Editing a minibinder against a YhcG N-terminal domain-containing protein

A phenylalanine lay at the heart of this binding site, with both helices of a 63-residue minibinder resting against it. It belonged to the target, a YhcG N-terminal domain-containing protein from Burkholderiaceae. Every structure here was computed, as was every rise, fall or standstill in affinity; nothing was measured.

Target sequence: MTDNLPNGSWGEDYKRWLAELKQRVERARLRAATSVNRELVTLYWQIGREILDRQRRQGWGAGVIDQLATDLKAAFPDMRGFSPRNLKYMRALAQAWPDVEFVQQPAAQLPWFHLCTLLDKVKDQEQRSWYADKTLEHGWSRQVLTMQIETAANREPAAP

Starting binder: PKNYTDEDVILYYKLHQRMIDIYLDYDDDDDDDDDLSEEDEELFEKYAKEQEDLWRKMFLNNQ

The two are predicted to dock like this:
Amino acid sequence: MTDNLPNGSWGEDYKRWLAELKQRVERARLRAATSVNRELVTLYWQIGREILDRQRRQGWGAGVIDQLATDLKAAFPDMRGFSPRNLKYMRALAQAWPDVEFVQQPAAQLPWFHLCTLLDKVKDQEQRSWYADKTLEHGWSRQVLTMQIETAANREPAAP
Amino acid sequence: PKNYTDEDVILYYKLHQRMIDIYLDYDDDDDDDDDLSEEDEELFEKYAKEQEDLWRKMFLNNQ
């Protein structure tokens, strides 16, 4: 089943996609208010996945993130997290963990800003997974996670 | 059996939103000041510590 047609006018495809995304966000918002952190982070992963797939398959340009940020803020004025910067983090998350089974990964159990720290400071995906596992194992704060990453980077002069 | 309440979940989400407001709600296109003010950094870290305590309580077993 194809969700997208190669018509050359992403504006109409975008409007249909936006309507479906709004319904998904509404359902996840209700779940996040009454359920565990994993559903919040998984919603962000799903949004990032949709952006990444549309940019890759449909040729939607960089402007789609700015437009989506505007439209989601208008649709959910009481909800935070739809800035272009945060949408870019959502896309980076989906790029880093491309498997549809993301919800089952240890990373899905981390608070959002722990994940943002991993995406910003660690470029190697095996290391990201290792740090995610260790964070869950030890209950590391974001500050301790950062210290662990920076201490390892100081021992490797070429690490970013 | 859960060791947390609906109020804990609501607070967790509210802390998430407050941290977003401090850290990610600035304009990416405005490169005048990428650093948080000292007041905003202190507030962000306060919320982060509260959220981490809830995260450990709600999603990790406390020892």

That residue was target Phe113. The binder's first helix ran past it, from target Ser35 to Arg85, while the second lay along the target loops around Pro111 and Gly139. Each candidate carried several binder edits and was compared with the current lead, initially the starting design.

1. Ile20Met with Leu24Phe left predicted affinity about the same, and neither was kept. In the first helix, the longer Met20 added contacts with target Tyr44, Asn86 and Trp112. Phe24 covered the same target patch as leucine, including Tyr89 and Phe113, but the backbone hydrogen bond to Ser83 disappeared.

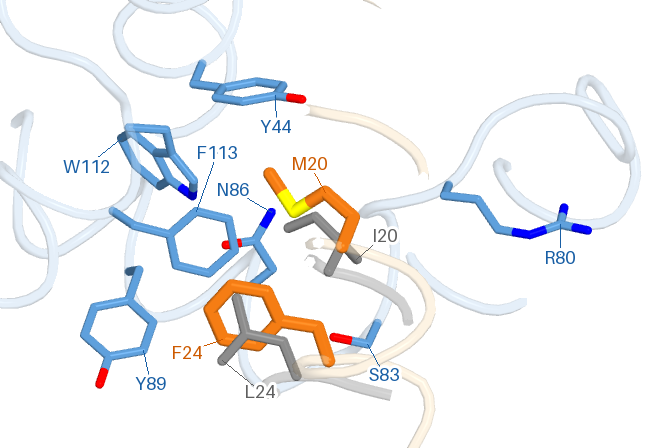
Leu24Phe and Ile20Met near target Tyr44, Tyr89 and Phe113, with old side chains gray, new ones orange and target residues blue. Dashes in these pictures mark polar contacts in a single prediction; the text follows the consensus of the predictions, so the two can differ.

2. Val9Tyr, Gln17Met and Arg56Glu were together predicted to be damaging. Early in the first helix, Tyr9 extended to target Val36, while Met17 still lay against target Arg80. In the second helix, Glu56 lost arginine's hydrogen bond to the backbone of target Gly139. Glutamate cannot donate to a backbone carbonyl, which may have contributed.

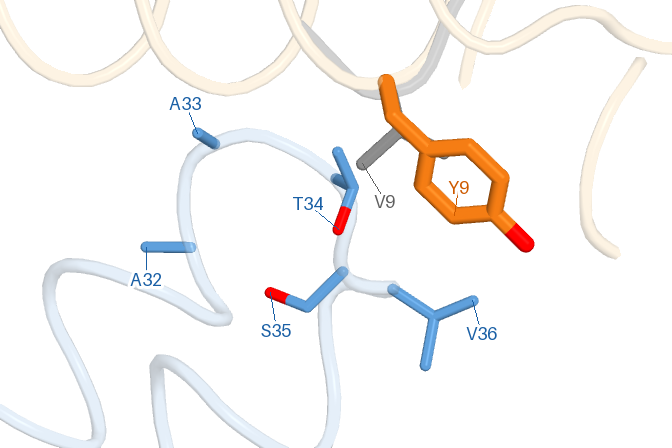
Val9Tyr beside target Thr34, Ser35 and Val36.

3. With Leu24Thr, Glu45Arg and Glu52Asn, the modelled interaction got weaker. Small, polar Thr24 gave up target Arg85, Asn86, Tyr89 and Phe113, resting only on Ser83. In the second helix, Arg45 replaced a salt bridge to target Arg142 with a like charge, and Asn52 lost target His114 and the hydrogen bond to the Arg142 backbone. Any of these could have mattered.

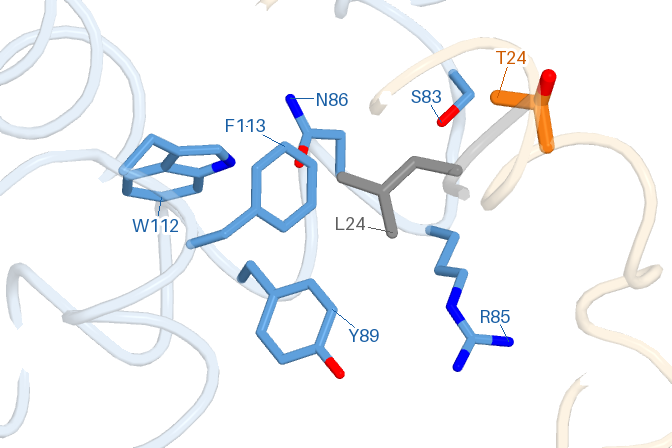
Leu24Thr with target Ser83, Tyr89 and Phe113.

4. The candidate carrying Val9Met and Phe44Gln was inferior by the score. Met9 gained target Val36, but Gln44, in the second helix, only grazed target Phe113, where phenylalanine had offered an aromatic partner. Neighbouring binder Glu45 also lost its bonds to target Arg142 and Gln143.

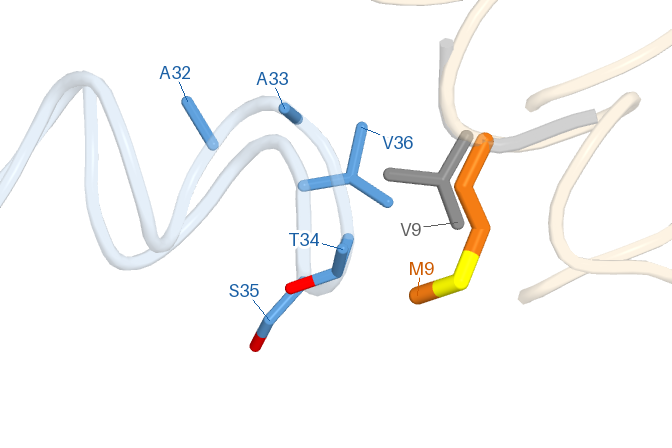
Val9Met alongside target Thr34, Ser35 and Val36.

5. Tyr26Ser, Asp28Val and Glu45Gln were predicted to be tolerated, and the current lead stood. Ser26, in the loop between the helices, made no lasting contact. The salt bridges from Asp28 to target Lys88 and from Glu45 to target Arg142 both vanished. Either they were worth little, or new hydrogen bonds from binder Asp25 to target Gly81 and Ser83 compensated.

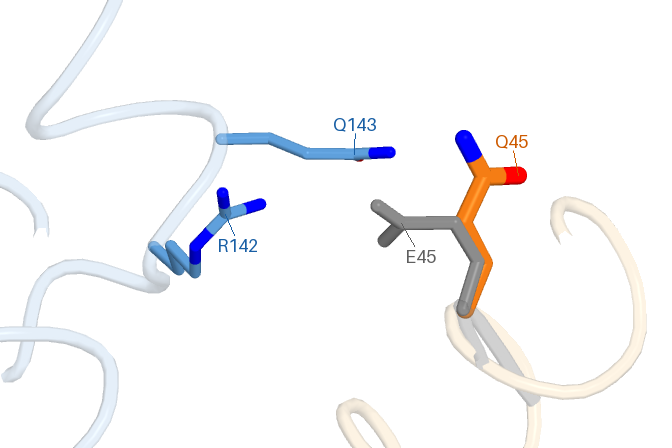
Glu45Gln near target Arg142 and Gln143.

6. Phe44Glu and Arg56Tyr brought a predicted loss. Glu44 traded packing against target Phe113 for a salt bridge to Arg142, while Tyr56 leaned on target Gly139 without the former hydrogen bond. Binder Leu24 also drew away from target Ser83, Arg85 and Asn86. The new charge pair apparently could not cover these costs.

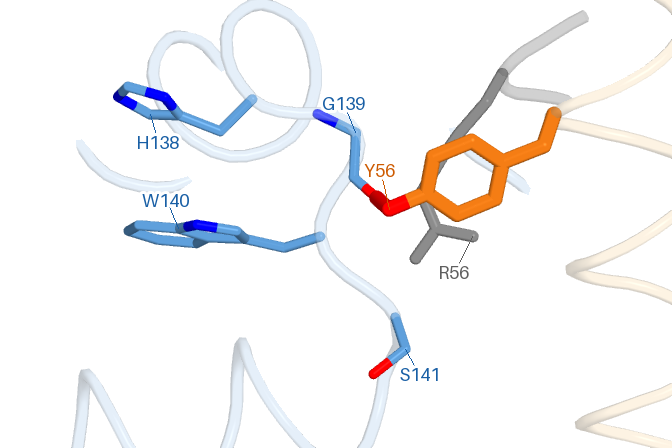
Arg56Tyr at target Gly139, Trp140 and Ser141.

7. Tyr12Val combined with Lys49Pro was expected to reduce affinity sharply. Tyr12, in the first helix, had packed against and hydrogen-bonded to target Asn37; the short valine touched Val36 instead. Lys49 had hardly met the target, but proline lacks a backbone NH and could have disturbed the second helix. The two effects could not be separated.

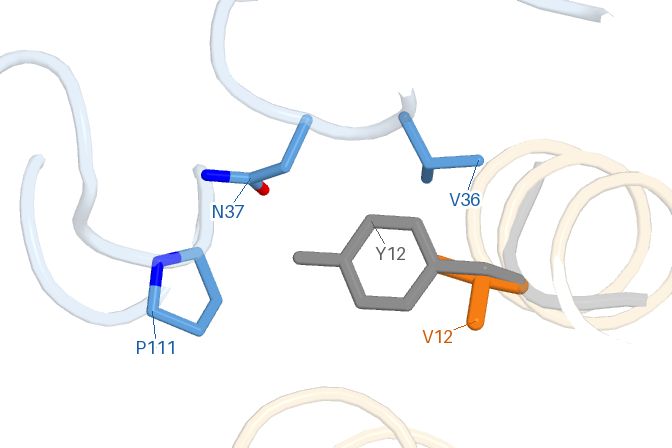
Tyr12Val with target Val36, Asn37 and Pro111.

8. Asp21Ala and Tyr26Ser made no real difference to the score and were set aside. Alanine removed a first-helix salt bridge to target Arg80, and position 26 only skimmed the target before and after. That salt bridge seemed dispensable, perhaps because water competes well for exposed charges.

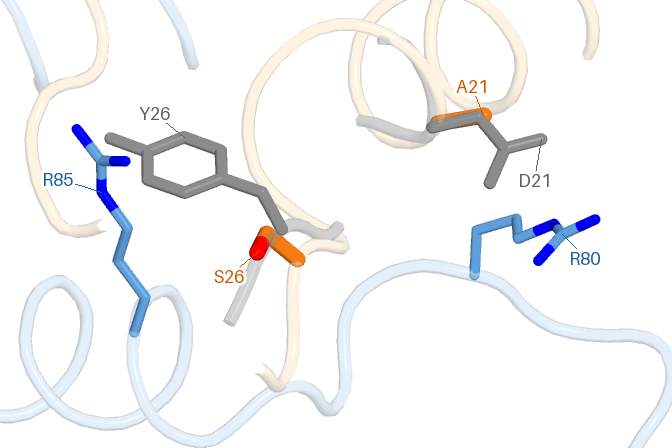
Asp21Ala and Tyr26Ser near target Arg80 and Arg85.

9. For Asp28Tyr, Glu52Ile and Arg56Ser, the outcome was a predicted loss. Tyr28 let go of target Lys88. Ile52 kept target Ser141 but lost His114 and the Arg142 backbone bond, and Ser56 no longer reached target Gly139. Since candidate 5 had managed without Asp28, the second-helix edits were the likelier cause.

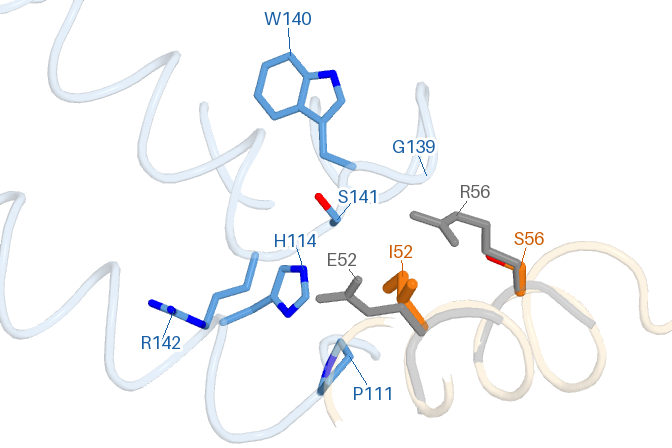
Glu52Ile and Arg56Ser facing target His114, Gly139, Ser141 and Arg142.

10. Leu24Phe, Ala48Glu and Phe59Ile were expected to enhance affinity, and all three entered the current lead. In the second helix, Glu48 reached the target where alanine had not, taking over the Arg142 salt bridge from binder Glu45. Ile59 retained target Val36 and Asn37 and added Gln109. Phe24 occupied leucine's patch, while binder Tyr23 gained a hydrogen bond to target Arg85. The credit could not be assigned to any single edit.

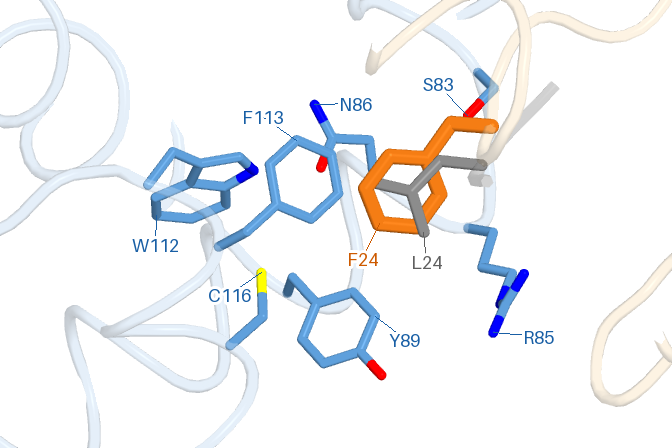
Leu24Phe among target Arg85, Asn86, Tyr89 and Phe113.

11. His16Arg and Glu52His made the modelled interaction far weaker. In the first helix, His16 had nestled against target Leu40, Tyr44 and Trp112, hydrogen-bonding to the tyrosine; arginine kept only Leu40. His52 found backbone hydrogen bonds along target Gly139 to Ser141 but abandoned His114 and Arg142. A long, charged side chain probably suited the largely aromatic pocket poorly, though either edit could have been costly.

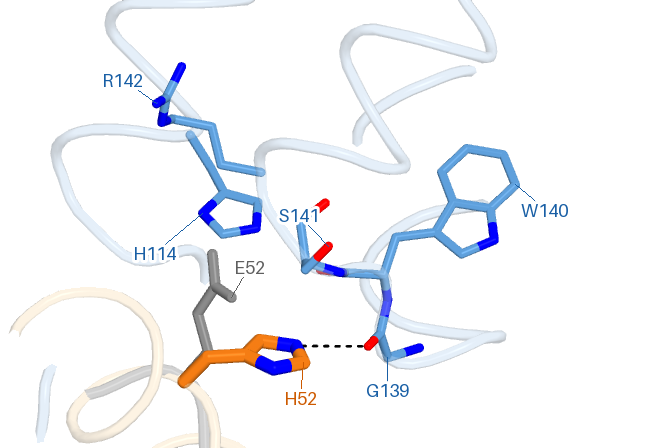
Glu52His beside target His114, Gly139, Trp140, Ser141 and Arg142.

12. Val9Leu, Ile20Met and Gln51His came out level by the score, leaving the current lead in place. Leu9 shifted from target Ser35 to Val36, Met20 again spread toward target Tyr44 and Trp112, and His51, in the second helix, only brushed target Pro111. Binder Ile59 and Gln63 lost hold of target Gln109, possibly offsetting any benefit.

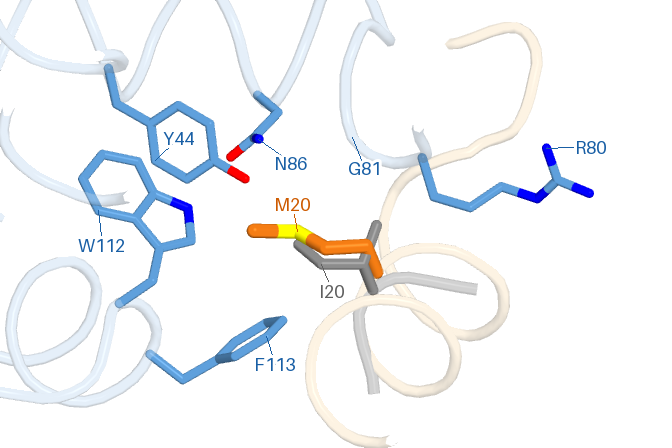
Ile20Met surrounded by target Tyr44, Arg80, Trp112 and Phe113.

13. Tyr12Phe, Asp21Ala and Asp31Glu were predicted to be tolerated but were not adopted. Phe12 still packed against target Asn37 without a hydrogen bond, suggesting that the ring mattered more than the hydroxyl. As Ala21 gave up the salt bridge to target Arg80, binder Asp25 formed one. Glu31, in the loop, had no stable contact.

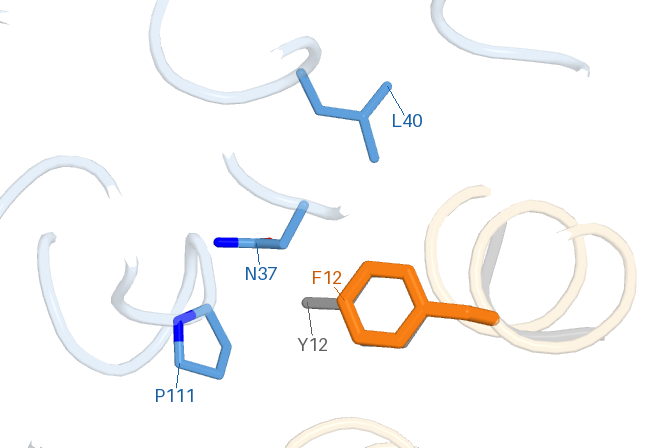
Tyr12Phe with target Asn37, Leu40 and Pro111.

14. Asp31Glu plus Leu60Val proved superior by the score and became the current lead. Glu31 again stayed clear of the target. Near the end of the second helix, the smaller Val60 moved from target Leu136 to Gly139, and binder Trp55 gained target Leu110 and Leu136. Valine may have made room for the tryptophan, although it was never tested alone.

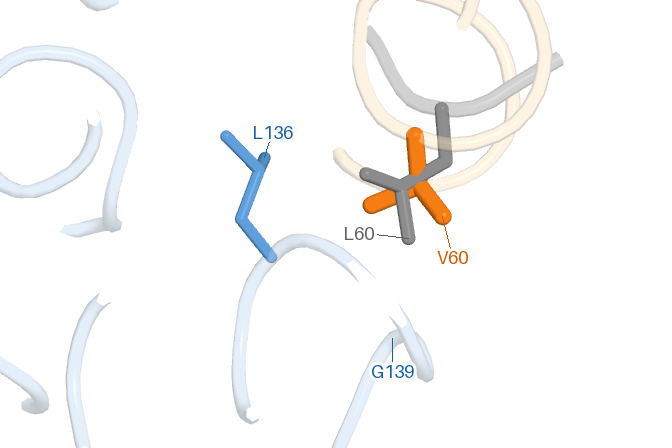
Leu60Val near target Leu136 and Gly139.

15. Val9Leu and Ile20Met were predicted to be damaging on this background. Leu9 packed against target Thr34, Ser35 and Val36, where valine had sat loosely, and Met20 made its usual extra contacts. However, binder Tyr13 lost target Leu40, Trp55 lost target Leu136, and Ile59 moved from target Gln109 to Leu136. The longer side chains may have nudged the binder off other footholds.

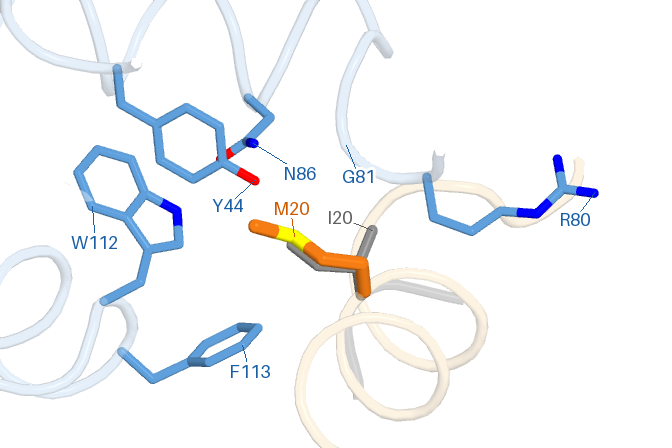
Ile20Met between target Tyr44, Gly81, Asn86 and Phe113.

16. With Asp21Ala and Glu42Ala, predicted affinity held steady, as did the current lead. Position 42, in the second helix, did not engage the target in either form. This candidate therefore offered good evidence that binder Asp21 need not pair with target Arg80.

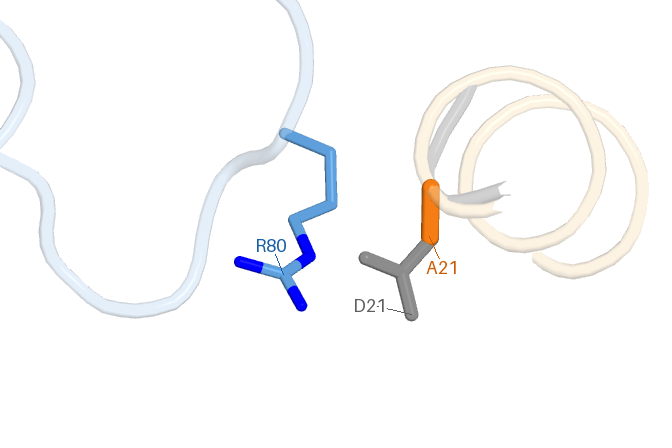
Asp21Ala next to target Arg80.

17. Tyr4Thr, Asp25Glu and Phe44Glu were expected to reduce affinity. Thr4, near the N-terminus, lost only a glancing touch on target Val36. In the loop, Glu25 exchanged target Arg80 for a salt bridge to Lys73 and hydrogen bonds to the Gly81 to Ser83 backbone. Glu44 again left target Phe113 for Arg142, and binder Tyr23 swung from target Arg85 to Arg142. The missing ring at position 44 was a plausible cause, as in candidates 4 and 6.

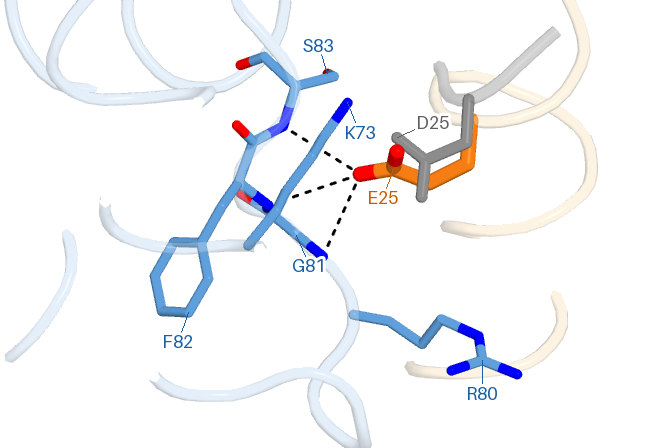
Asp25Glu with target Lys73, Arg80, Gly81, Phe82 and Ser83.

18. Ile10Lys and Gln51His were predicted to be neutral and were not carried forward. Lys10, in the first helix, lost a faint contact with target Ala33. His51 settled against target Pro111, but binder Ile20 lost target Gly81 and Trp55 lost target Leu110. Both edited positions appeared to be peripheral.

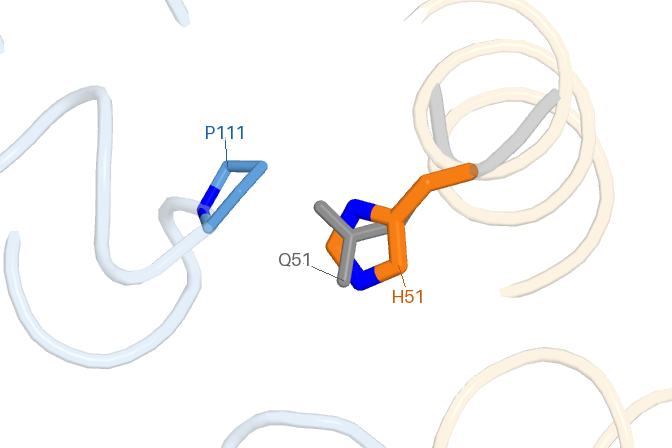
Gln51His beside target Pro111.

The best design overall was candidate 14, carrying Leu24Phe, Asp31Glu, Ala48Glu, Phe59Ile and Leu60Val. It was superior to the start by the score, and its interface was predicted with confidence.

Final binder: PKNYTDEDVILYYKLHQRMIDIYFDYDDDDEDDDDLSEEDEELFEKYEKEQEDLWRKMIVNNQ

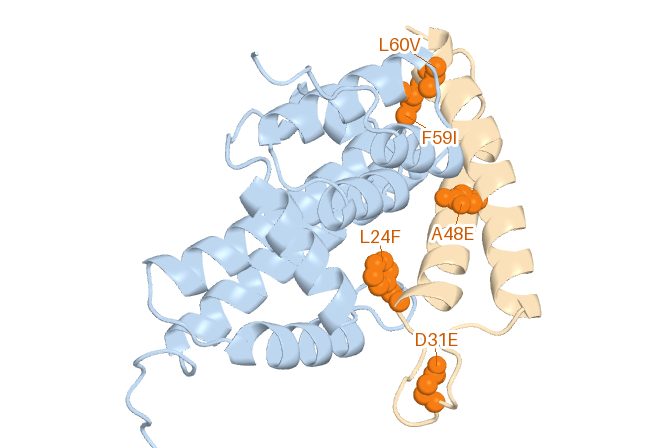
The whole final complex, with the target pale blue, the binder pale orange and the side chains that differ from the start as orange spheres.

The predictions favored a binder that enclosed target Phe113 with hydrophobic side chains: Met19, Ile20, Tyr23, a leucine or phenylalanine at 24, and Phe44. Further along the first helix, they favored a compact histidine at 16 against target Tyr44 and Trp112, and an aromatic ring at 12 against target Asn37.

On the second helix, the favored arrangement had binder Glu52 and Arg56 hydrogen-bonding to the target backbone at Arg142 and Gly139, with Glu48 pairing with the Arg142 side chain. Binder Trp55, which was never edited, lay against target Leu110, Pro111 and Leu136, accompanied by the modest, branched Ile59 and Val60. Because edits always came in groups, these preferences remained inferences.

The predictions argued against polar replacements for binder Phe44, threonine at 24, arginine at 16, proline within the second helix, and giving up Glu52 or Arg56. Larger side chains at 9 and methionine at 20 added contacts without a predicted gain, while the salt bridges from binder Asp21, Asp28 and Glu45 appeared optional.